The target is peptidyl-tRNA hydrolase from Candidatus Bathyarchaeota archaeon.

Target sequence: MNKEKRKGQKDTPQPFGYKQAIILRIDLNMSCGKAAVQACHGAVSASEETKKRHPQWFRNWMQEGQRKIVLKANSKEELQELEKKAKKLDIPTYLVSDMGLTELPPGTITALGIGPAPSNLIDKVTGTLSLY

Starting binder: GKSPFQKMADRYKKHIDKLPKSGKQEREFKALKKALKSPKATIEQLNDLAVLMKLIALDNISEKDIKTAKEFQKEVDKLYEEQEKANQ

Predicted structure:
């Protein structure tokens, strides 16, 4: 009885997929463990902003398994430009500051969390950035 | 009277209908219009329409239509919240 599944699905639009982008500064030469922690800060805090501002986006992302991409940036200024692009699209963001860890000055901006948001909107912000 | 869901769907379908669209966007819009006529239409499909409108407005580089798409998304998010409370 499996050949009749989804009979009406060809006329039903597919929902947009959702993802979160985490942008890490590679110019800081963070260790793997440090970079992972900064990415976690970005993911948690940006997702909290999305839950408040776009609860349907947050719910869809959670149901799809919290897909994430992690990308590279080469400077603080690049993170700030990405933040501006995301804000213009009404995508919640979070800039991550290091709280005085070793080898970095206190308050160093280390990462940016973007979304979660519809994947096509994330792509308009992140463009051609390389995967971490 | 029409429900808040149906009033919102009707208003924004009319708005999007007038916007320049790519061939792909036209097909996506046509499919969403058909789905939203069904009594089984869902808030997820209405959210998809809001996302499509924002993408169309961005491609057209239209700040006015981007603002309207932002308003649409806000209304969808509010309706979702209200539906969640009613289902408690």
């Amino acid at each position: 009885m499996n050949k009749e599944k989804r009979k009406g699905q060809k006329d039903t639009p597919q929902p947009f997929g959702y993802k979160q982008a985490i942008i890490l500064r590679i110019d800081l030469n963070m260790s793997c463990g440090k970079a992972a922690v900064q990415a976690c800060h970005g993911a948690v805090s940006a997702s909290e902003e999305t839950k408040k501002r776009h609860p349907q986006w947050f719910r869809n992302w959670m149901q799809e398994g919290q897909r994430k991409i992690v990308l590279k940036a080469n400077s603080k200024e690049e993170l700030q430009e990405l933040e501006k692009k995301a804000k213009k699209l009404d995508i919640p963001t979070y800039l991550v500051s290091d709280m005085g860890l070793t080898e970095l000055p206190p308050g160093t901006i280390t990462a940016l969390g973007i979304g979660p948001a519809p994947s096509n909107l994330i792509d308009k912000v992140t463009g051609t950035l390389s995967l971490y | 009277g029409k429900s808040p869901f149906q009033k919102m769907a009707d208003r924004y379908k009319k708005h999007i209908d007038k916007l320049p669209k790519s061939g792909k966007q036209e097909r996506e819009f046509k499919a969403l219009k058909k789905a939203l006529k069904s009594p089984k239409a869902t808030i997820e499909q209405l959210n998809d329409l809001a996302v499509l409108m924002k993408l169309i407005a961005l491609d057209n580089i239209s700040e006015k239509d981007i603002k309207t798409a932002k308003e649409f998304q806000k209304e969808v998010d509010k309706l979702y919240e209200e539906q969640e409370k009613a289902n408690q």

Every structure and binding outcome here is computed rather than measured.

## Candidate 1

Does leucine in place of Tyr80 make this binder stickier to the target?

Result: No, it is predicted to be far less sticky. The binder's Tyr80, in helix 4, rests against the target's Pro55, Gln56 and Arg59. With leucine, no reliable bound arrangement emerges, perhaps because it cannot cover what the ring covers. The starting design remains the template, our best so far.

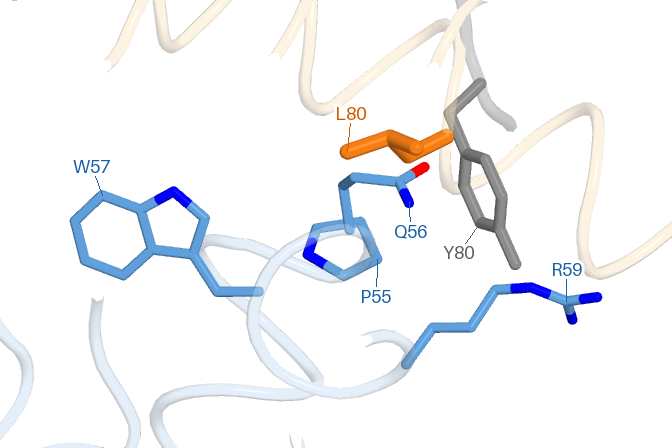
Leucine (orange) in place of Tyr80 (gray), overlaid on the template near target Pro55, Gln56 and Arg59 (blue). Dashes in these pictures mark polar contacts in a single prediction; the text goes by what most predictions agree on, which may be fewer bonds.

## Candidate 2

True or false: with arginine in place of Lys70 and tyrosine in place of Gln73, the binder holds less tightly than the template?

Result: True, far less tightly, by prediction. In helix 4, Lys70 touches the target's Asp90, and Gln73 hydrogen-bonds to its Trp57. Both replacements are bulkier, but the candidate has no dependable placement to show which is responsible.

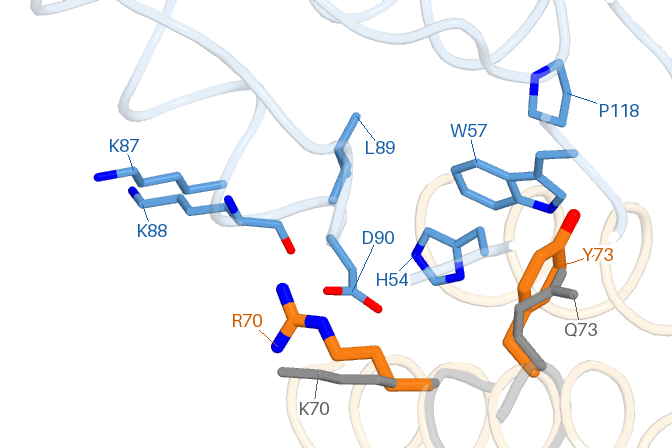
Arg70 and Tyr73 overlaid on the template near target Trp57 and Asp90.

## Candidate 3

Say we put glutamate in place of Leu32 and asparagine in place of Val51. Gain, loss, or no real change?

Result: A large predicted loss. Leu32, in helix 2, has no consistent target contact, while Val51, in helix 3, meets the target's Phe16 and Pro118. A polar amide probably suits that greasy patch poorly, though the complex becomes uncertain and glutamate may contribute.

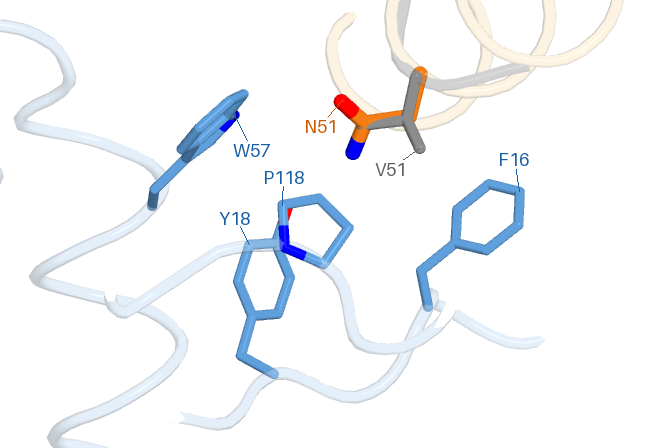
Asn51 overlaid on the template near target Phe16 and Pro118.

## Candidate 4

Do glutamate in place of Asp48 and asparagine in place of Asp77 raise, lower, or preserve binding?

Result: They lower predicted binding sharply. Asp48, in helix 3, lies against the target's Pro15 and Phe16. Asp77, in helix 4, hydrogen-bonds to its His54 and touches Pro55. One side chain lengthens and the other loses its charge, and no trustworthy complex separates the effects.

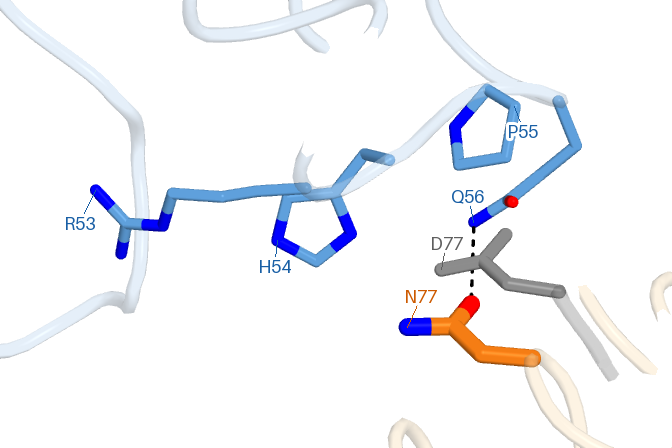
Asparagine in place of Asp77, near target Arg53, His54 and Pro55.

## Candidate 5

Can you tell me whether tyrosine in place of Asp59 makes binding less or more avid?

Result: Far less avid, as modelled. Asp59, in helix 3, forms a salt bridge with the target's Lys124. Tyrosine cannot supply the negative charge, which may be why the binder finds no convincing position.

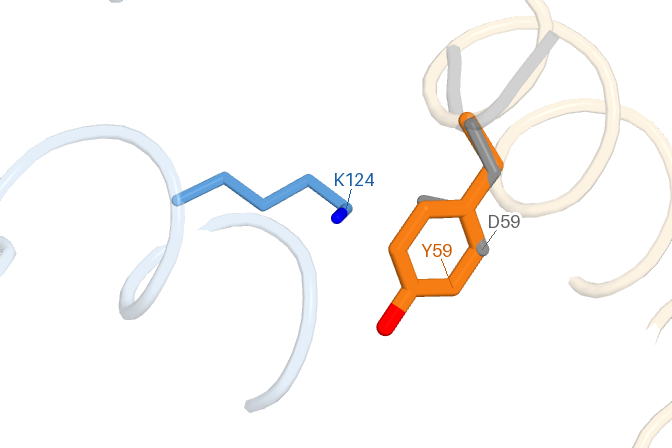
Tyr59 overlaid on the template near target Lys124.

## Candidate 6

With lysine in place of Leu52 and phenylalanine in place of Leu55, how does the candidate stack up against the template?

Result: Far behind in predicted binding. Both helix 3 leucines press on the target's Phe16, and Leu55 also reaches Asn120, Leu121 and Lys124. Added charge or added bulk could upset this cluster, and the unresolved complex leaves both possibilities open.

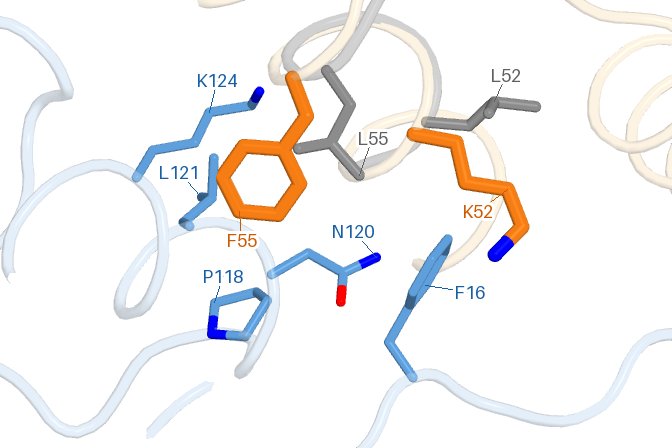
Lys52 and Phe55 overlaid on the template near target Phe16, Asn120 and Leu121.

## Candidate 7

Does asparagine in place of Asp77, on its own, make the binder stickier?

Result: Yes, it is predicted to be stickier. Asn77 gives up the Pro55 contact but keeps the hydrogen bond to the target's His54 and adds one to the backbone of Arg53. Unlike aspartate, an amide can donate to a backbone carbonyl, a plausible source of the gain. This also points to Glu48 as candidate 4's liability. The template now carries Asn77.

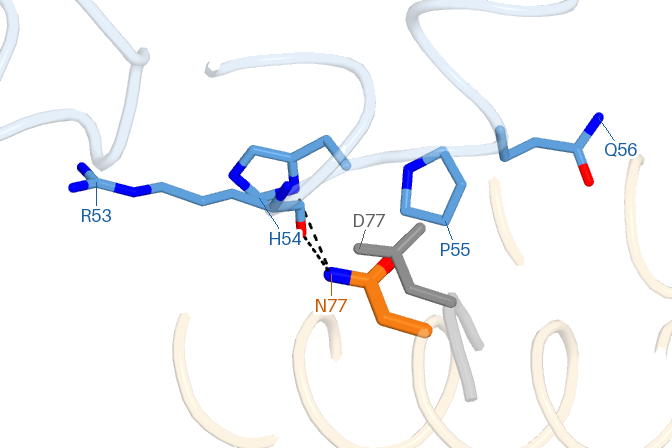
Asparagine in place of Asp77, beside target Arg53 and His54.

## Candidate 8

True or false: glutamine in place of Asp59 makes the binder hold less tightly?

Result: True, predicted binding falls steeply. Glutamine is polar but cannot form a salt bridge with the target's Lys124, and the binder's placement becomes doubtful. Two different neutral replacements now suggest that the charge matters.

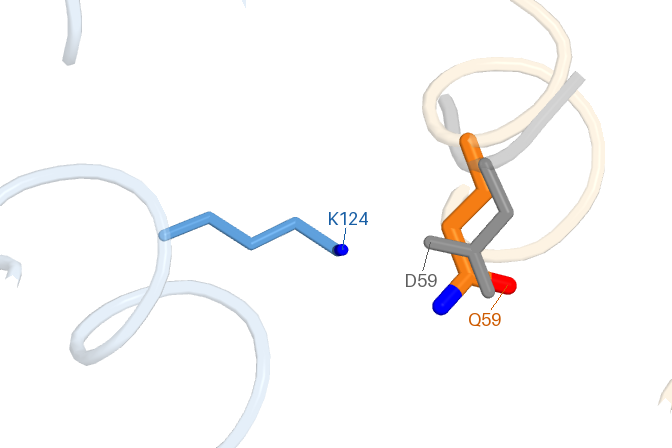
Gln59 overlaid on the template near target Lys124.

## Candidate 9

Say we engineer tyrosine in place of Lys54. Gain, loss, or no real change?

Result: A large computed loss. Like the lysine, this helix 3 tyrosine hydrogen-bonds to the backbone of the target's Leu89 and touches Leu121. The binder's Lys70 even gains a bond to the backbone of target Lys88. The contacts do not explain this outcome.

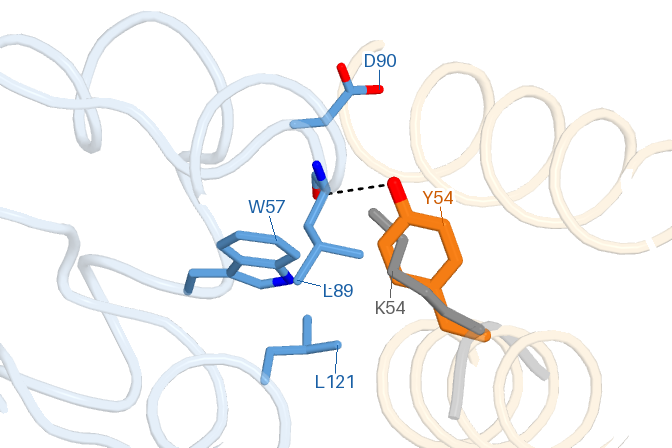
Tyrosine in place of Lys54, near target Leu89 and Leu121.

## Candidate 10

Do isoleucine in place of Asp48 and asparagine in place of Lys54 raise, lower, or preserve binding?

Result: They lower it greatly in the prediction, leaving no credible complex. Isoleucine changes the shape and polarity beside the target's Phe16, while asparagine may be too short to reach its Leu89 backbone. Either could be responsible.

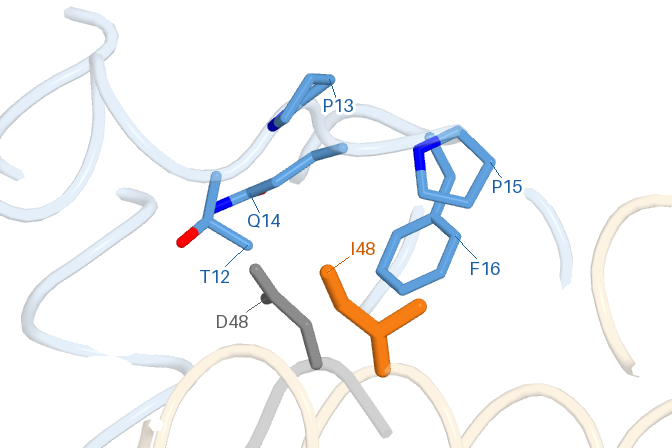
Isoleucine in place of Asp48, near target Pro15 and Phe16.

## Candidate 11

Would you expect glutamine in place of Asn47 to make binding less or more avid?

Result: Less avid, according to the prediction. The longer helix 3 amide still touches the target's Gln56, but hydrogen-bonds to Trp57 instead of Tyr18, and the binder shifts. New contacts form with target Leu121 and Lys88, while others with Asp11, Pro13 and Phe16 disappear. Asparagine's shorter reach seems to position the binder better.

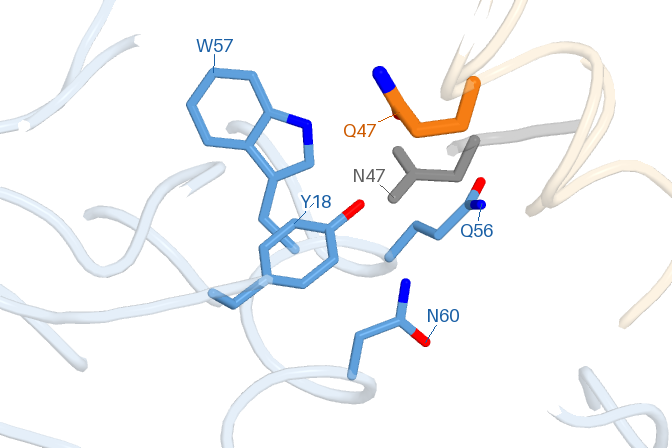
Glutamine in place of Asn47, near target Tyr18, Gln56 and Trp57.

## Candidate 12

How does lysine in place of Glu28 stack up against the template?

Result: Far ahead in predicted binding. Glu28, in helix 2, only grazes the target's Phe16. Lysine lies against that ring and hydrogen-bonds to the backbone of Gln14, so its long carbon chain and donor tip both appear useful. Elsewhere, the binder's Glu44 gains bonds to target Gln56 and Asn60, and Lys70 to Lys88, while the Lys34 salt bridge to target Asp11 and the Gln73 bond to Trp57 lapse. Lys28 joins the template.

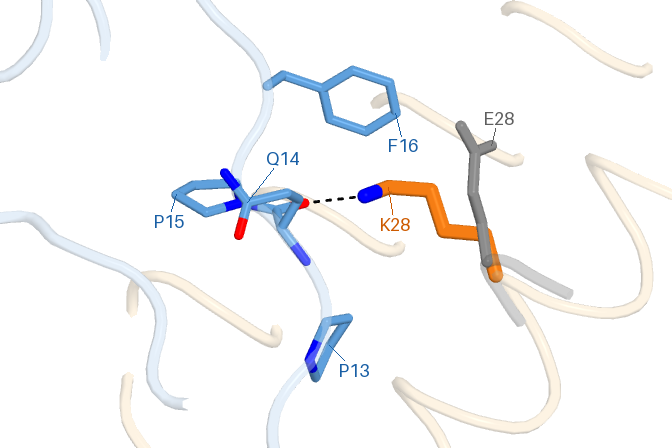
Lysine in place of Glu28, near target Gln14 and Phe16.

## Candidate 13

Do alanine in place of Lys28 and histidine in place of Lys74 make the binder stickier?

Result: No, far less sticky by prediction, with no settled binding position. Alanine cannot reproduce lysine's contacts with the target's Gln14 and Phe16. Lys74, in helix 4, has no regular target partner, so position 28 is the likelier cause, though unproven.

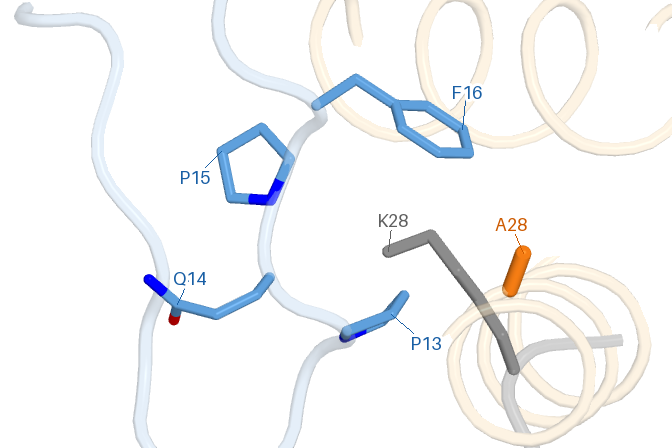
Ala28 overlaid on the template near target Gln14 and Phe16.

## Candidate 14

True or false: phenylalanine in place of Leu52 makes the binder hold less tightly?

Result: True, predicted binding weakens. The new ring still meets the target's Phe16, and the binder's Asp48 regains Pro15. However, Lys28 loses both its target contacts and Ala31 leaves Pro13, suggesting that the extra bulk displaces helix 2 from this target loop.

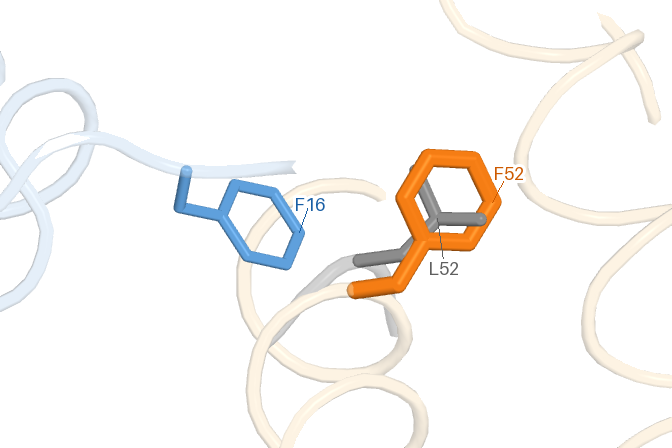
Phenylalanine in place of Leu52, beside target Phe16.

## Candidate 15

Say we put serine in place of Leu58 and valine in place of Asn77. Gain, loss, or no real change?

Result: A heavy predicted loss, with the complex in doubt. Leu58, in helix 3, leans on the target's Leu89 and Lys124, and serine offers little nonpolar surface. Valine's side chain cannot hydrogen-bond to target Arg53 or His54. Both may contribute.

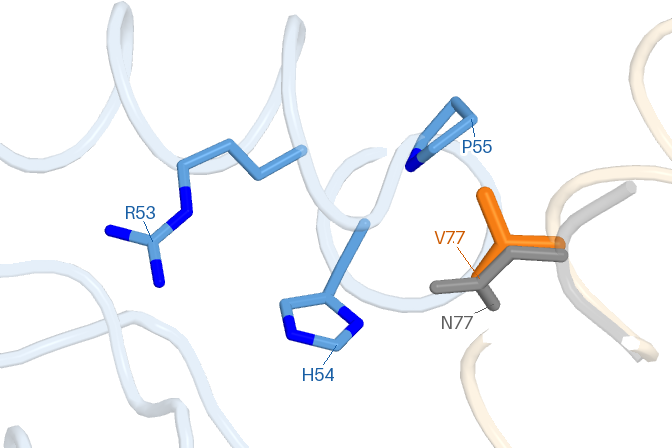
Val77 overlaid on the template near target Arg53 and His54.

## Candidate 16

Do phenylalanine in place of Gln45 and isoleucine in place of Val51 raise, lower, or preserve binding?

Result: They raise predicted binding. In helix 3, Gln45 has no lasting target contact, whereas Phe45 settles against the target's Thr12 and Pro13. Ile51 keeps valine's contacts with Phe16 and Pro118, though Glu44 loses its backbone bond to target Gln56. Added nonpolar packing probably helps, but neither substitution can take sole credit. Both are kept.

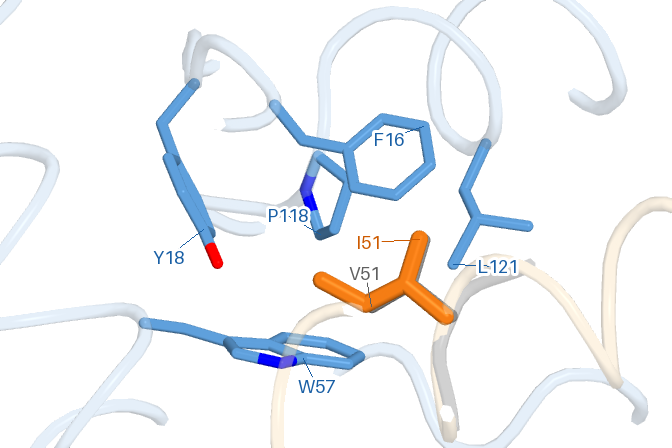
Isoleucine in place of Val51, near target Phe16 and Pro118.

## What the predictions favor

The best design is candidate 16, carrying Lys28, Phe45, Ile51 and Asn77. Its modelled interface is confident, and its predicted binding is far better than the starting design's.

Final binder: GKSPFQKMADRYKKHIDKLPKSGKQERKFKALKKALKSPKATIEFLNDLAILMKLIALDNISEKDIKTAKEFQKEVNKLYEEQEKANQ

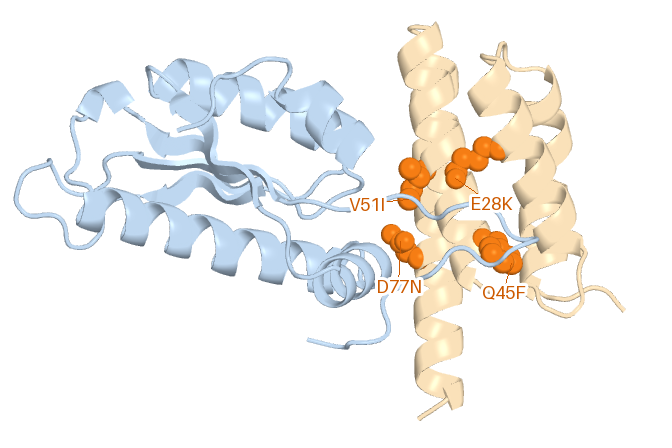
The final complex, with the target pale blue, the binder pale orange and the substituted side chains as orange spheres.

The predictions favor a nonpolar core around the target's Phe16, Pro118 and Leu121, supplied by the binder's Ile51, Leu52 and Leu55. Leu58 covers target Leu89, and Phe45 extends the packing to Thr12 and Pro13, although support for these residues comes mostly from paired substitutions.

Around that core, they favor hydrogen-bond donors that reach the target's backbone: the binder's Lys28 to Gln14, Lys54 to Leu89 and Asn77 to Arg53. They also favor a short amide at 47 for target Tyr18, a negative charge at 59 for Lys124, and tyrosine at 80 against Pro55, Gln56 and Arg59.

The changes to avoid are neutralizing Asp59, swapping Tyr80 for leucine, lengthening Asn47 or probably Asp48, and putting aromatic rings at 52 or 54, even where the local contacts survive.